The target is a type II toxin-antitoxin system RelE/ParE family toxin from the Rhizobium/Agrobacterium group.

Target sequence: MIVIIKPAARSDILRQVDYYGGIGLRDIGERFLVSVQSSIDVLTTAPLGGSPRYFADEELLGLRSWPVKSFEAFRIYYIPQDDRLIVVRVLHGRRDVEGIFDEDPDADH

Starting antibody Fv (heavy chain H:, light chain L:, each numbered sequentially; target residues carry no prefix): VH: EVQLVESGGGLVKPGGSLRLSCAASGFTFSNHHMNWVRQAPGKGLEWVGRILTKYAGGPTDYAAPVKGRFTISRDDSKNTLYLQMNSLKSEDTAVYYCTTFPNALIDDSDSDYWGQGTLVTVSS VL: QSVLTQPPSVSGAPGQRVTISCTGSSSNIGGGRRVYWYQQLPGTAPKLIIYGKGKRASGVPDRFSASKSGPSASLAITGLQAEDEADYYCQSRPGSPRGPAVFGTGTKVTVL

Here is the predicted structure of the unmutated complex.
Amino acid sequence: MIVIIKPAARSDILRQVDYYGGIGLRDIGERFLVSVQSSIDVLTTAPLGGSPRYFADEELLGLRSWPVKSFEAFRIYYIPQDDRLIVVRVLHGRRDVEGIFDEDPDADH
Amino acid sequence: EVQLVESGGGLVKPGGSLRLSCAASGFTFSNHHMNWVRQAPGKGLEWVGRILTKYAGGPTDYAAPVKGRFTISRDDSKNTLYLQMNSLKSEDTAVYYCTTFPNALIDDSDSDYWGQGTLVTVSS
Amino acid sequence: QSVLTQPPSVSGAPGQRVTISCTGSSSNIGGGRRVYWYQQLPGTAPKLIIYGKGKRASGVPDRFSASKSGPSASLAITGLQAEDEADYYCQSRPGSPRGPAVFGTGTKVTVL
């Protein structure tokens, strides 16, 4: 199964890693990155394991969420497909997902 | 090359039934939600209904004028979308397109795939 | 089914700018819903020209642009050319999960 990490998800992950580094917790930032990768690896073997998320935006149809191992306040928002798993965002679980997805990173043109 | 090819259109009397097929090739059909869109001669586009992927649970949704009369199904093993039309009315006369709607969150480019359409004529 | 209202026709001379309005409601366009634009040349299937948050589809010239404000969206064509003569449709979904996809009423662009 091919994993596709969208640019916004990559930025989400790196922002959190940089946050830990900036407050002197670089080792925690490294563990966060490893935990995100480990959680994605689990999803490639059980892509329907995440919780379904239902939104009106047609582009979000089929969205699911899965907690980051050892960092369960954070969730991986992803869309499983037949041959690939698309990681859309990695966000703190209390954020407004609909409002966040209106910040489409491809819209800067 | 991506292709969607509709077939099964024709002339049918009011109250009759017809089954349309849409054969897909050149892309991973099972990854796409599929839609039916119709266009009456000289008129605008009208969404008919949709079927989601297996990984979204496979539900169907329909426009109000066709709900209860039309049934969308898919066979991912045959890369084929179906539209079963029952209790046809003269208002159902249209060219019927199968299509994917674009999804910028999934693809780096548009996924705007349309067939050429198949004409359904409902006439006495 | 909700309707997105477009003017039936607009016209312009070659090189001019035309705009096509697409008016919905707070439950669709005004609710932050994405607005897609389709071009349909005579005798052909529709072709996507604008998707996402105003992104041009592959191969669409930069003289096509889109904007959205409140319950309304607009497609602009600058530098109008003869090949732009076509029917244009906006599309959005009304504001419920798995709601219907709604096309606008369509606008015929005539190049004078």

All structures and effects on binding described here were predicted by computation, and none was measured.

Step 1 introduced L:G52R/L:R93Y into the starting design, and the pair came out ahead in the prediction. In CDR-L2, glycine had only grazed E59, whereas arginine formed salt bridges with E59, D104 and D106. In CDR-L3, tyrosine gave up the old arginine's salt bridge to E58 and its hydrogen bonds to the A56 and D57 backbone, but lay against all three residues. H:N35 gained a hydrogen bond to E58, as did the H:Y55 backbone to R64. A new positive charge among acidic residues is a plausible source of the gain, although neither substitution was tested alone. This design became the reference, the running best on which later steps were built.

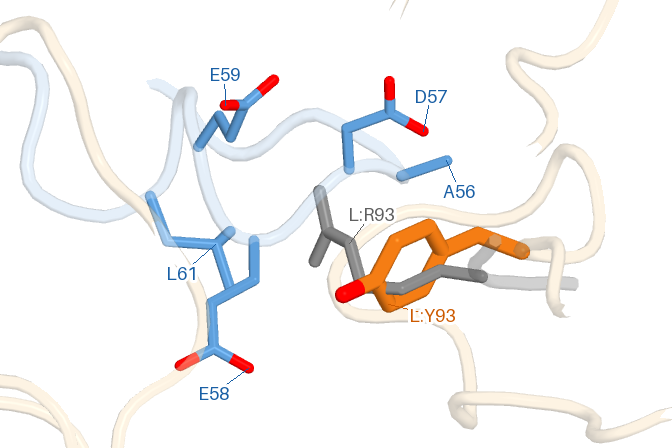
L:R93Y beside A56, D57, E58, E59 and L61, with the old side chain in gray, the new one in orange and target residues in blue. Here and below, any dashes link polar atoms that lie close in one sampled model; the text goes by what most predictions agree on, which may be fewer bonds.

Step 2, L:Y36V, was predicted to destabilize the complex. This CDR-L1 tyrosine had rested against E59 and hydrogen-bonded to it, while valine made no lasting contact. The salt bridge from H:R50 to E58 also disappeared. Valine is short and has no hydroxyl, so it probably could neither reach nor satisfy the carboxylate. The tyrosine stayed.

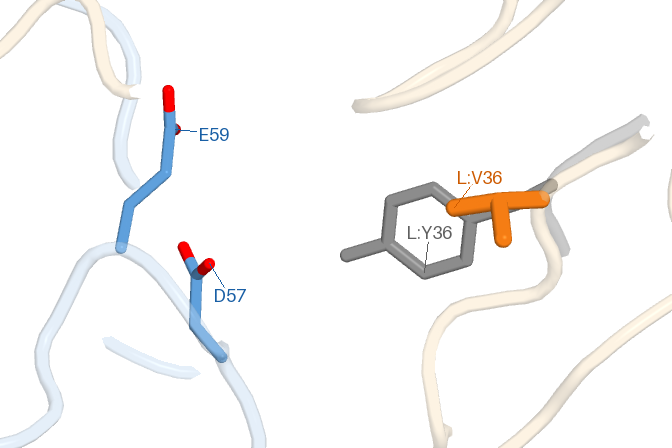
L:Y36V with target residues D57 and E59.

With H:Y55F/H:L105D in step 3, the modelled interface deteriorated sharply, and the antibody could no longer be placed reliably on the target. In the reference, H:Y55 of CDR-H2 lay against L48, P80, Q81 and D82 and hydrogen-bonded to D82, while H:L105 of CDR-H3 touched L60, I79 and P105. The pair removed a hydroxyl and put a charge among nonpolar side chains. Either could be costly, and this step could not separate them. Both were discarded.

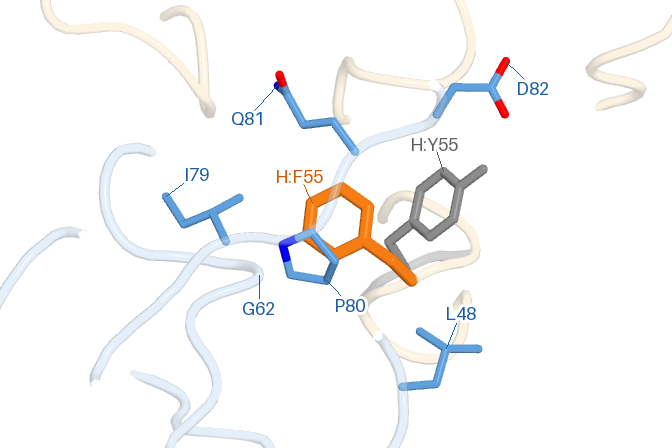
H:Y55F laid onto the earlier design's pose, with L48, G62, I79, P80, Q81 and D82.

Step 4 tried L:Y93M/L:P97V, both in CDR-L3, and came out far behind in the prediction. Methionine kept the tyrosine's neighbors A56, D57 and E58, but valine lost the proline's contact with Y54. On the heavy chain, hydrogen bonds from H:S30 to D82 and from H:Y55 to R64 vanished. Exchanging a rigid proline and an aromatic ring for more flexible residues may have loosened the loop, though their shares are unknown. The reference was unchanged.

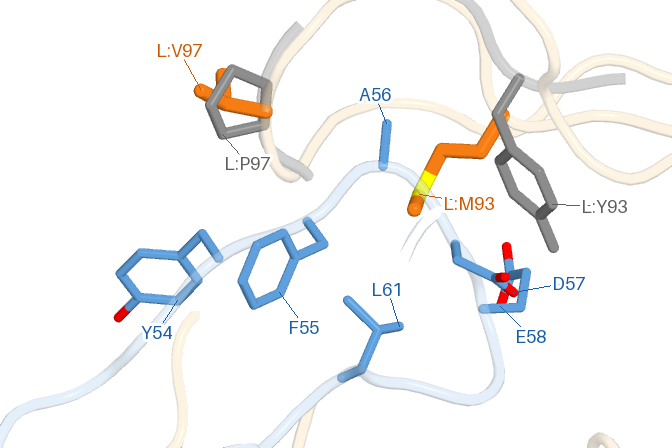
L:Y93M/L:P97V near Y54, F55, A56, D57, E58 and L61.

In step 5, H:N103Y/L:P94D improved the modelled interface. The CDR-H3 tyrosine kept the asparagine's contact with E59 and added a hydrogen bond to the L61 backbone. In CDR-L3, proline had only brushed A56, and aspartate had no persistent partner. Elsewhere, the H:L105 backbone bonded to K6 and L:R34 formed a salt bridge with E58, while H:N35 lost its bond to E58. The tyrosine's longer reach is the more visible explanation, but an effect of the aspartate on loop shape cannot be excluded. Both substitutions entered the reference.

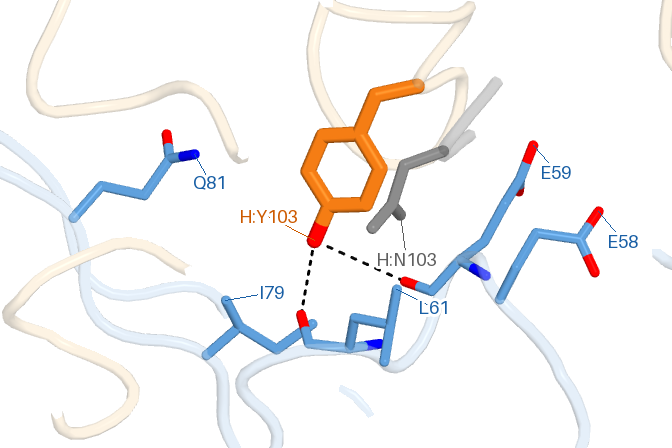
H:N103Y with E58, E59, L61, I79 and Q81.

Step 6, H:I106V, left the prediction essentially unchanged. This CDR-H3 isoleucine had leaned on R84 and I86; valine kept I86 and met I79 and Q81 in place of R84. The strand surface here appeared to accept either branched hydrophobic residue. With nothing gained, isoleucine was retained.

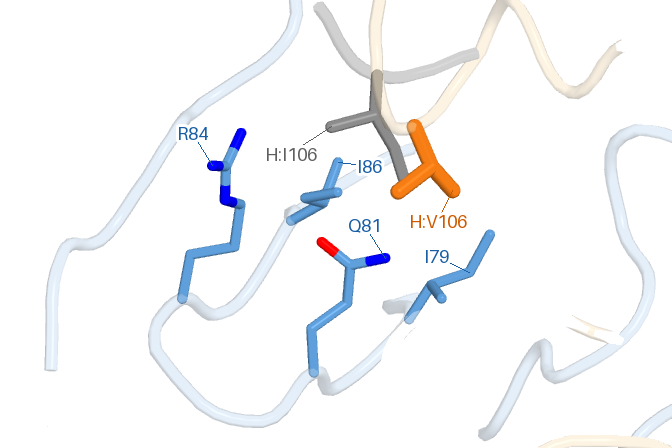
H:I106V against I79, Q81, R84 and I86.

Step 7 made H:L105D alone, which was predicted to destabilize the complex severely, leaving no dependable binding arrangement. Leucine had contacted I79 with its side chain and K6 through a backbone hydrogen bond. A carboxylate is expensive to strip of water, and a hydrophobic neighbor offers nothing in return, which probably explains the result. This substitution could also have been enough to account for step 3. Leucine was kept.

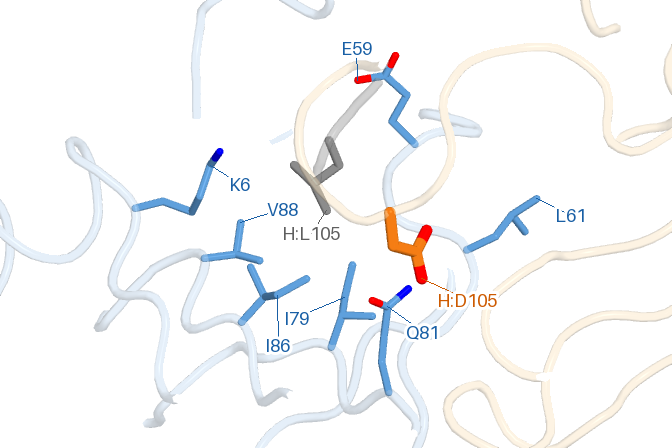
H:L105D laid onto the earlier design's pose, among K6, E59, L61, I79, Q81, I86 and V88.

The CDR-H1 pair H:S30P/H:H33Y fell far behind in the prediction at step 8. Serine had been at the edge of contact with D82, and proline made no regular contact. Tyrosine still touched L61, but the histidine's hydrogen bond to the L61 backbone was replaced by one to the G62 backbone. H:Y55 lost its hold on L48 and R64. The larger ring or the constrained backbone may have displaced the neighboring CDR-H2, and neither substitution was carried forward.

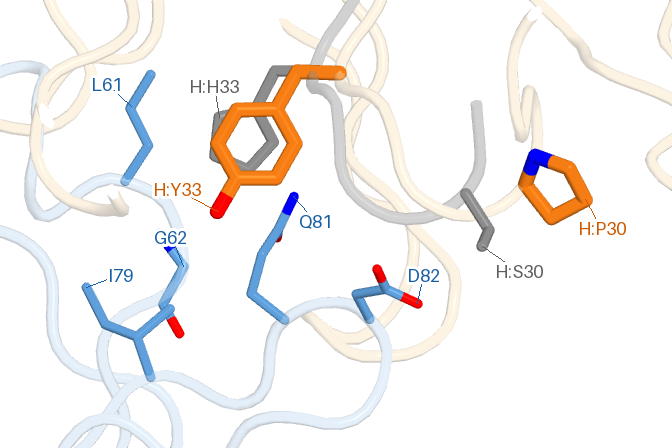
H:S30P/H:H33Y with L61, G62, I79, Q81 and D82.

In step 9, H:Y55F/L:R33K made the modelled interface much poorer. Phenylalanine preserved the ring's contacts with L48, P80, Q81 and D82, but the hydrogen bonds to D82 and R64 were gone. In CDR-L1, lysine lost the arginine's salt bridge to D102 and merely skimmed A56. The antibody shifted on the target, and L:R34 lost its links to E58, P105 and D106. Both substitutions look conservative, yet each removed a specific polar interaction, so either may have contributed. The reference stood.

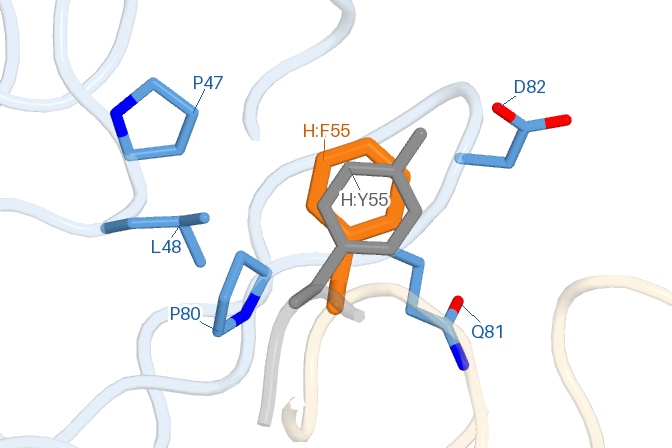
H:Y55F with P47, L48, P80, Q81 and D82.

Step 10 placed H:A104K/H:I106G in CDR-H3 and came out behind in the prediction. The alanine backbone had hydrogen-bonded to E59, whereas lysine found no stable partner despite the acidic surroundings. Glycine gave up the isoleucine's packing with R84 and I86, only grazing I4 and I86, and the H:L105 bond to K6 was lost. Since valine had been tolerated at H:106, losing the whole side chain is a reasonable suspect, but the lysine may share the responsibility. Both were dropped.

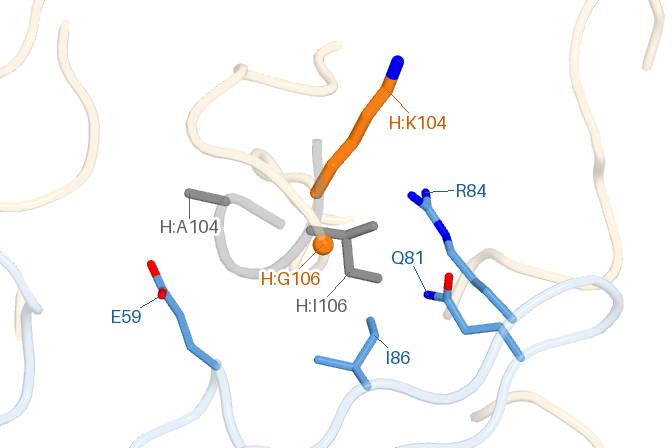
H:A104K/H:I106G near E59, Q81, R84 and I86.

H:P59M/L:G95L, in step 11, was predicted to destabilize the complex. In CDR-H2, methionine turned the proline's marginal contact with Y54 into a firmer one. In CDR-L3, leucine was as peripheral to A56 as glycine had been. Meanwhile H:Y55 lost its bond to R64, and L:R34 lost P105 and D106. Proline and glycine often set loop geometry, so replacing them may have cost more than the extra packing returned. The pair was not kept.

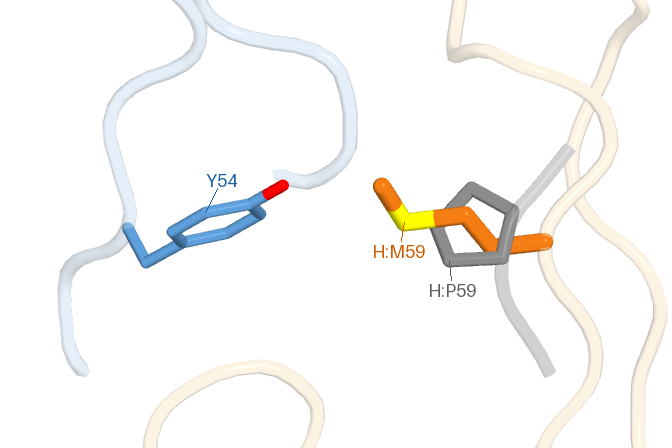
H:P59M beside Y54.

At step 12, the modelled interface deteriorated greatly with L:R33T alone. The arginine's salt bridge to D102 disappeared, and threonine reached nothing consistently. Hydrogen bonds from L:R34 to the P105 backbone and from L:K53 to the D106 backbone went too. As lysine had also failed to hold D102, the arginine's length and guanidinium group probably helped secure the target's acidic C-terminal tail. Arginine remained.

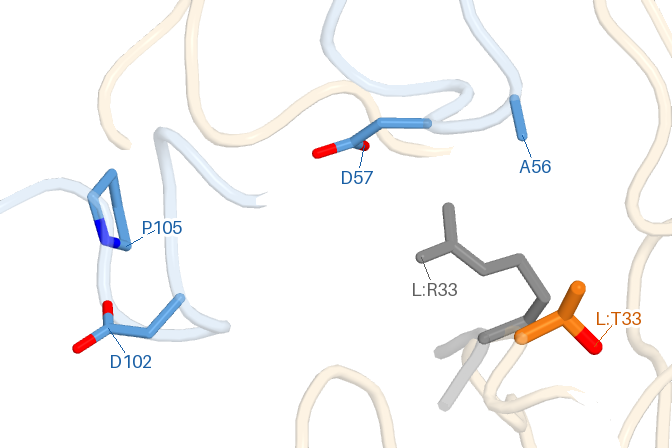
L:R33T with A56, D57, D102 and P105.

Step 13 combined H:T28V/L:Y93E and ended far behind in the prediction. The CDR-H1 threonine had only just reached D82, and valine made no sustained contact. Glutamate still touched E58 and bonded to its backbone, but brought a negative charge close to both D57 and E58. L:R34 lost its salt bridge to E58. Repulsion is the likeliest explanation, though the glutamate was not tested separately. The reference was retained.

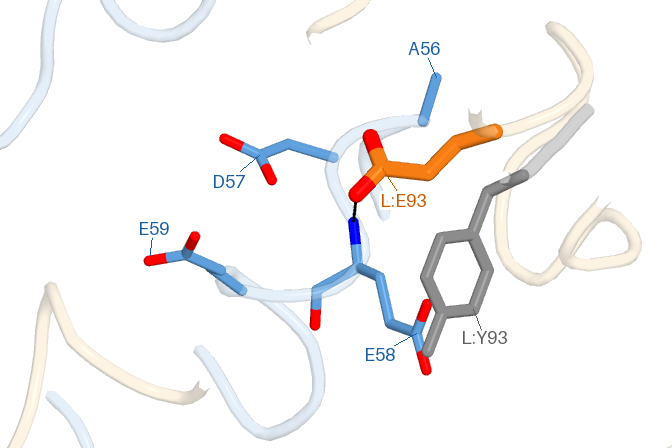
L:Y93E facing A56, D57, E58 and E59.

Step 14, H:P102I, was predicted to stabilize the complex. Neither proline nor isoleucine at this CDR-H3 position had a regular contact with the target, so direct contacts did not explain the gain. Its neighbors changed, however: H:Y103 exchanged packing with E59 for packing with E58 and L61, and H:L105 came to lie against K6. Releasing the proline's constraint may have let the loop settle better. This variant became the reference.

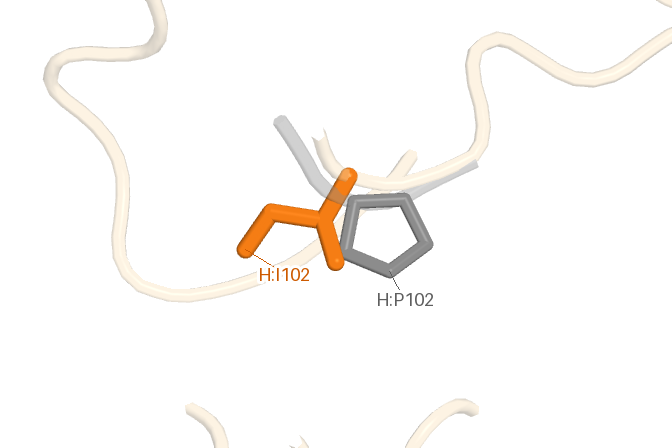
H:P102I, with no target residue close enough to be drawn.

In step 15, H:H32L/H:I106V came out about level in the prediction. Position H:32 in CDR-H1 did not engage the target with either side chain. Valine preserved the isoleucine's contacts with I79 and I86 and its backbone hydrogen bond to R84, and added Q81. H:Y103 traded its packing with E58 and L61 for a bond to the L61 backbone, and H:N31 lost its bond to D83. The result agreed with the tolerance seen in step 6, and the reference was kept.

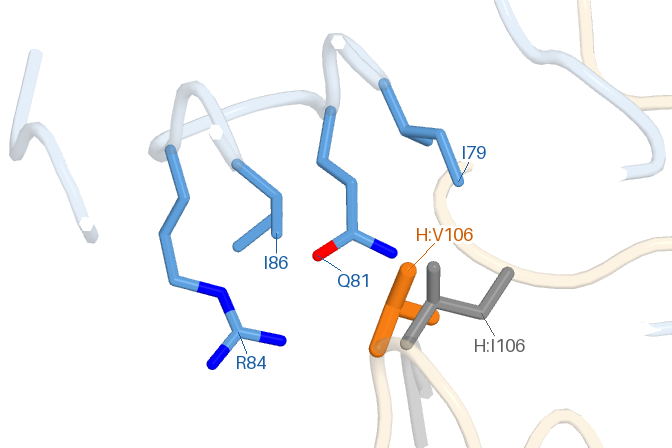
H:I106V with I79, Q81, R84 and I86.

Step 16, L:R98H, was predicted to destabilize the complex strongly. This CDR-L3 histidine kept the arginine's contact with Y54 and even added L61, so the local contacts did not explain the loss. Farther away, H:Y55 lost R64, H:L105 lost H109, and L:R34 lost its bond to the P105 backbone. Removing a positive charge near an acidic surface, or reshaping the loop, may have been responsible. The substitution was discarded.

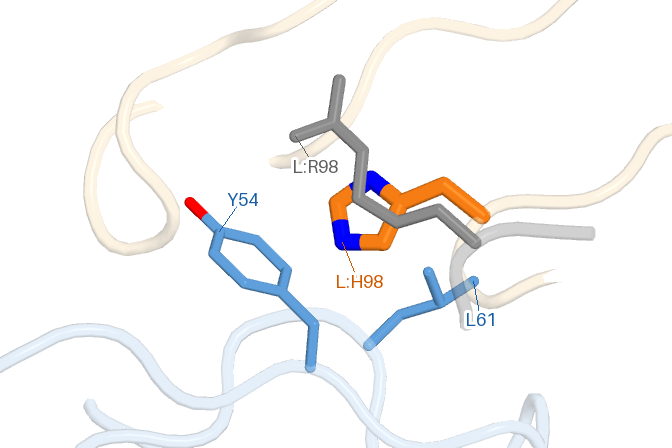
L:R98H beside Y54 and L61.

The best design was therefore that of step 14, carrying H:P102I/H:N103Y/L:G52R/L:R93Y/L:P94D. It came out far ahead of the start in the prediction, with a confidently modelled interface.

Final sequence: VH: EVQLVESGGGLVKPGGSLRLSCAASGFTFSNHHMNWVRQAPGKGLEWVGRILTKYAGGPTDYAAPVKGRFTISRDDSKNTLYLQMNSLKSEDTAVYYCTTFIYALIDDSDSDYWGQGTLVTVSS VL: QSVLTQPPSVSGAPGQRVTISCTGSSSNIGGGRRVYWYQQLPGTAPKLIIYRKGKRASGVPDRFSASKSGPSASLAITGLQAEDEADYYCQSYDGSPRGPAVFGTGTKVTVL

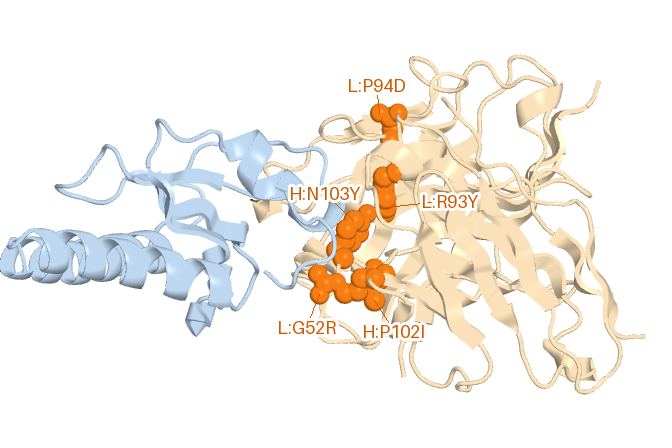
The whole final complex, with the target in pale blue, the binder in pale orange and side chains that differ from the start as orange spheres.

Against this target, the predictions favor a positively charged light chain facing the acidic D57–E59 stretch and the C-terminal tail. L:R33 paired with D102, L:R34 with D57, E58, E59 and D106, and L:R52 with E59 and D108, while L:K53 and L:K68 engaged D106. Tyrosines at L:36, L:93 and H:103 suited the surface around E58, and the best design kept L:P97 and L:R98 against Y54.

On the heavy chain, the predictions favor leucine at H:105 and a branched hydrophobic residue, isoleucine or valine, at H:106, covering the strand surface of I79, I86 and V88. They also favor keeping H:H33 against L61 and H:Y55 against L48 and P80–D82, with its hydroxyl available to D82, although these two were changed only alongside other residues.

The changes to avoid, by the same predictions, are a carboxylate at H:105, probably one at L:93, shortening L:R33 or L:Y36, and histidine at L:98. Loop prolines and glycines need individual testing: several variants that replaced them came out behind, yet isoleucine at H:102 improved the modelled interface without a direct contact of its own.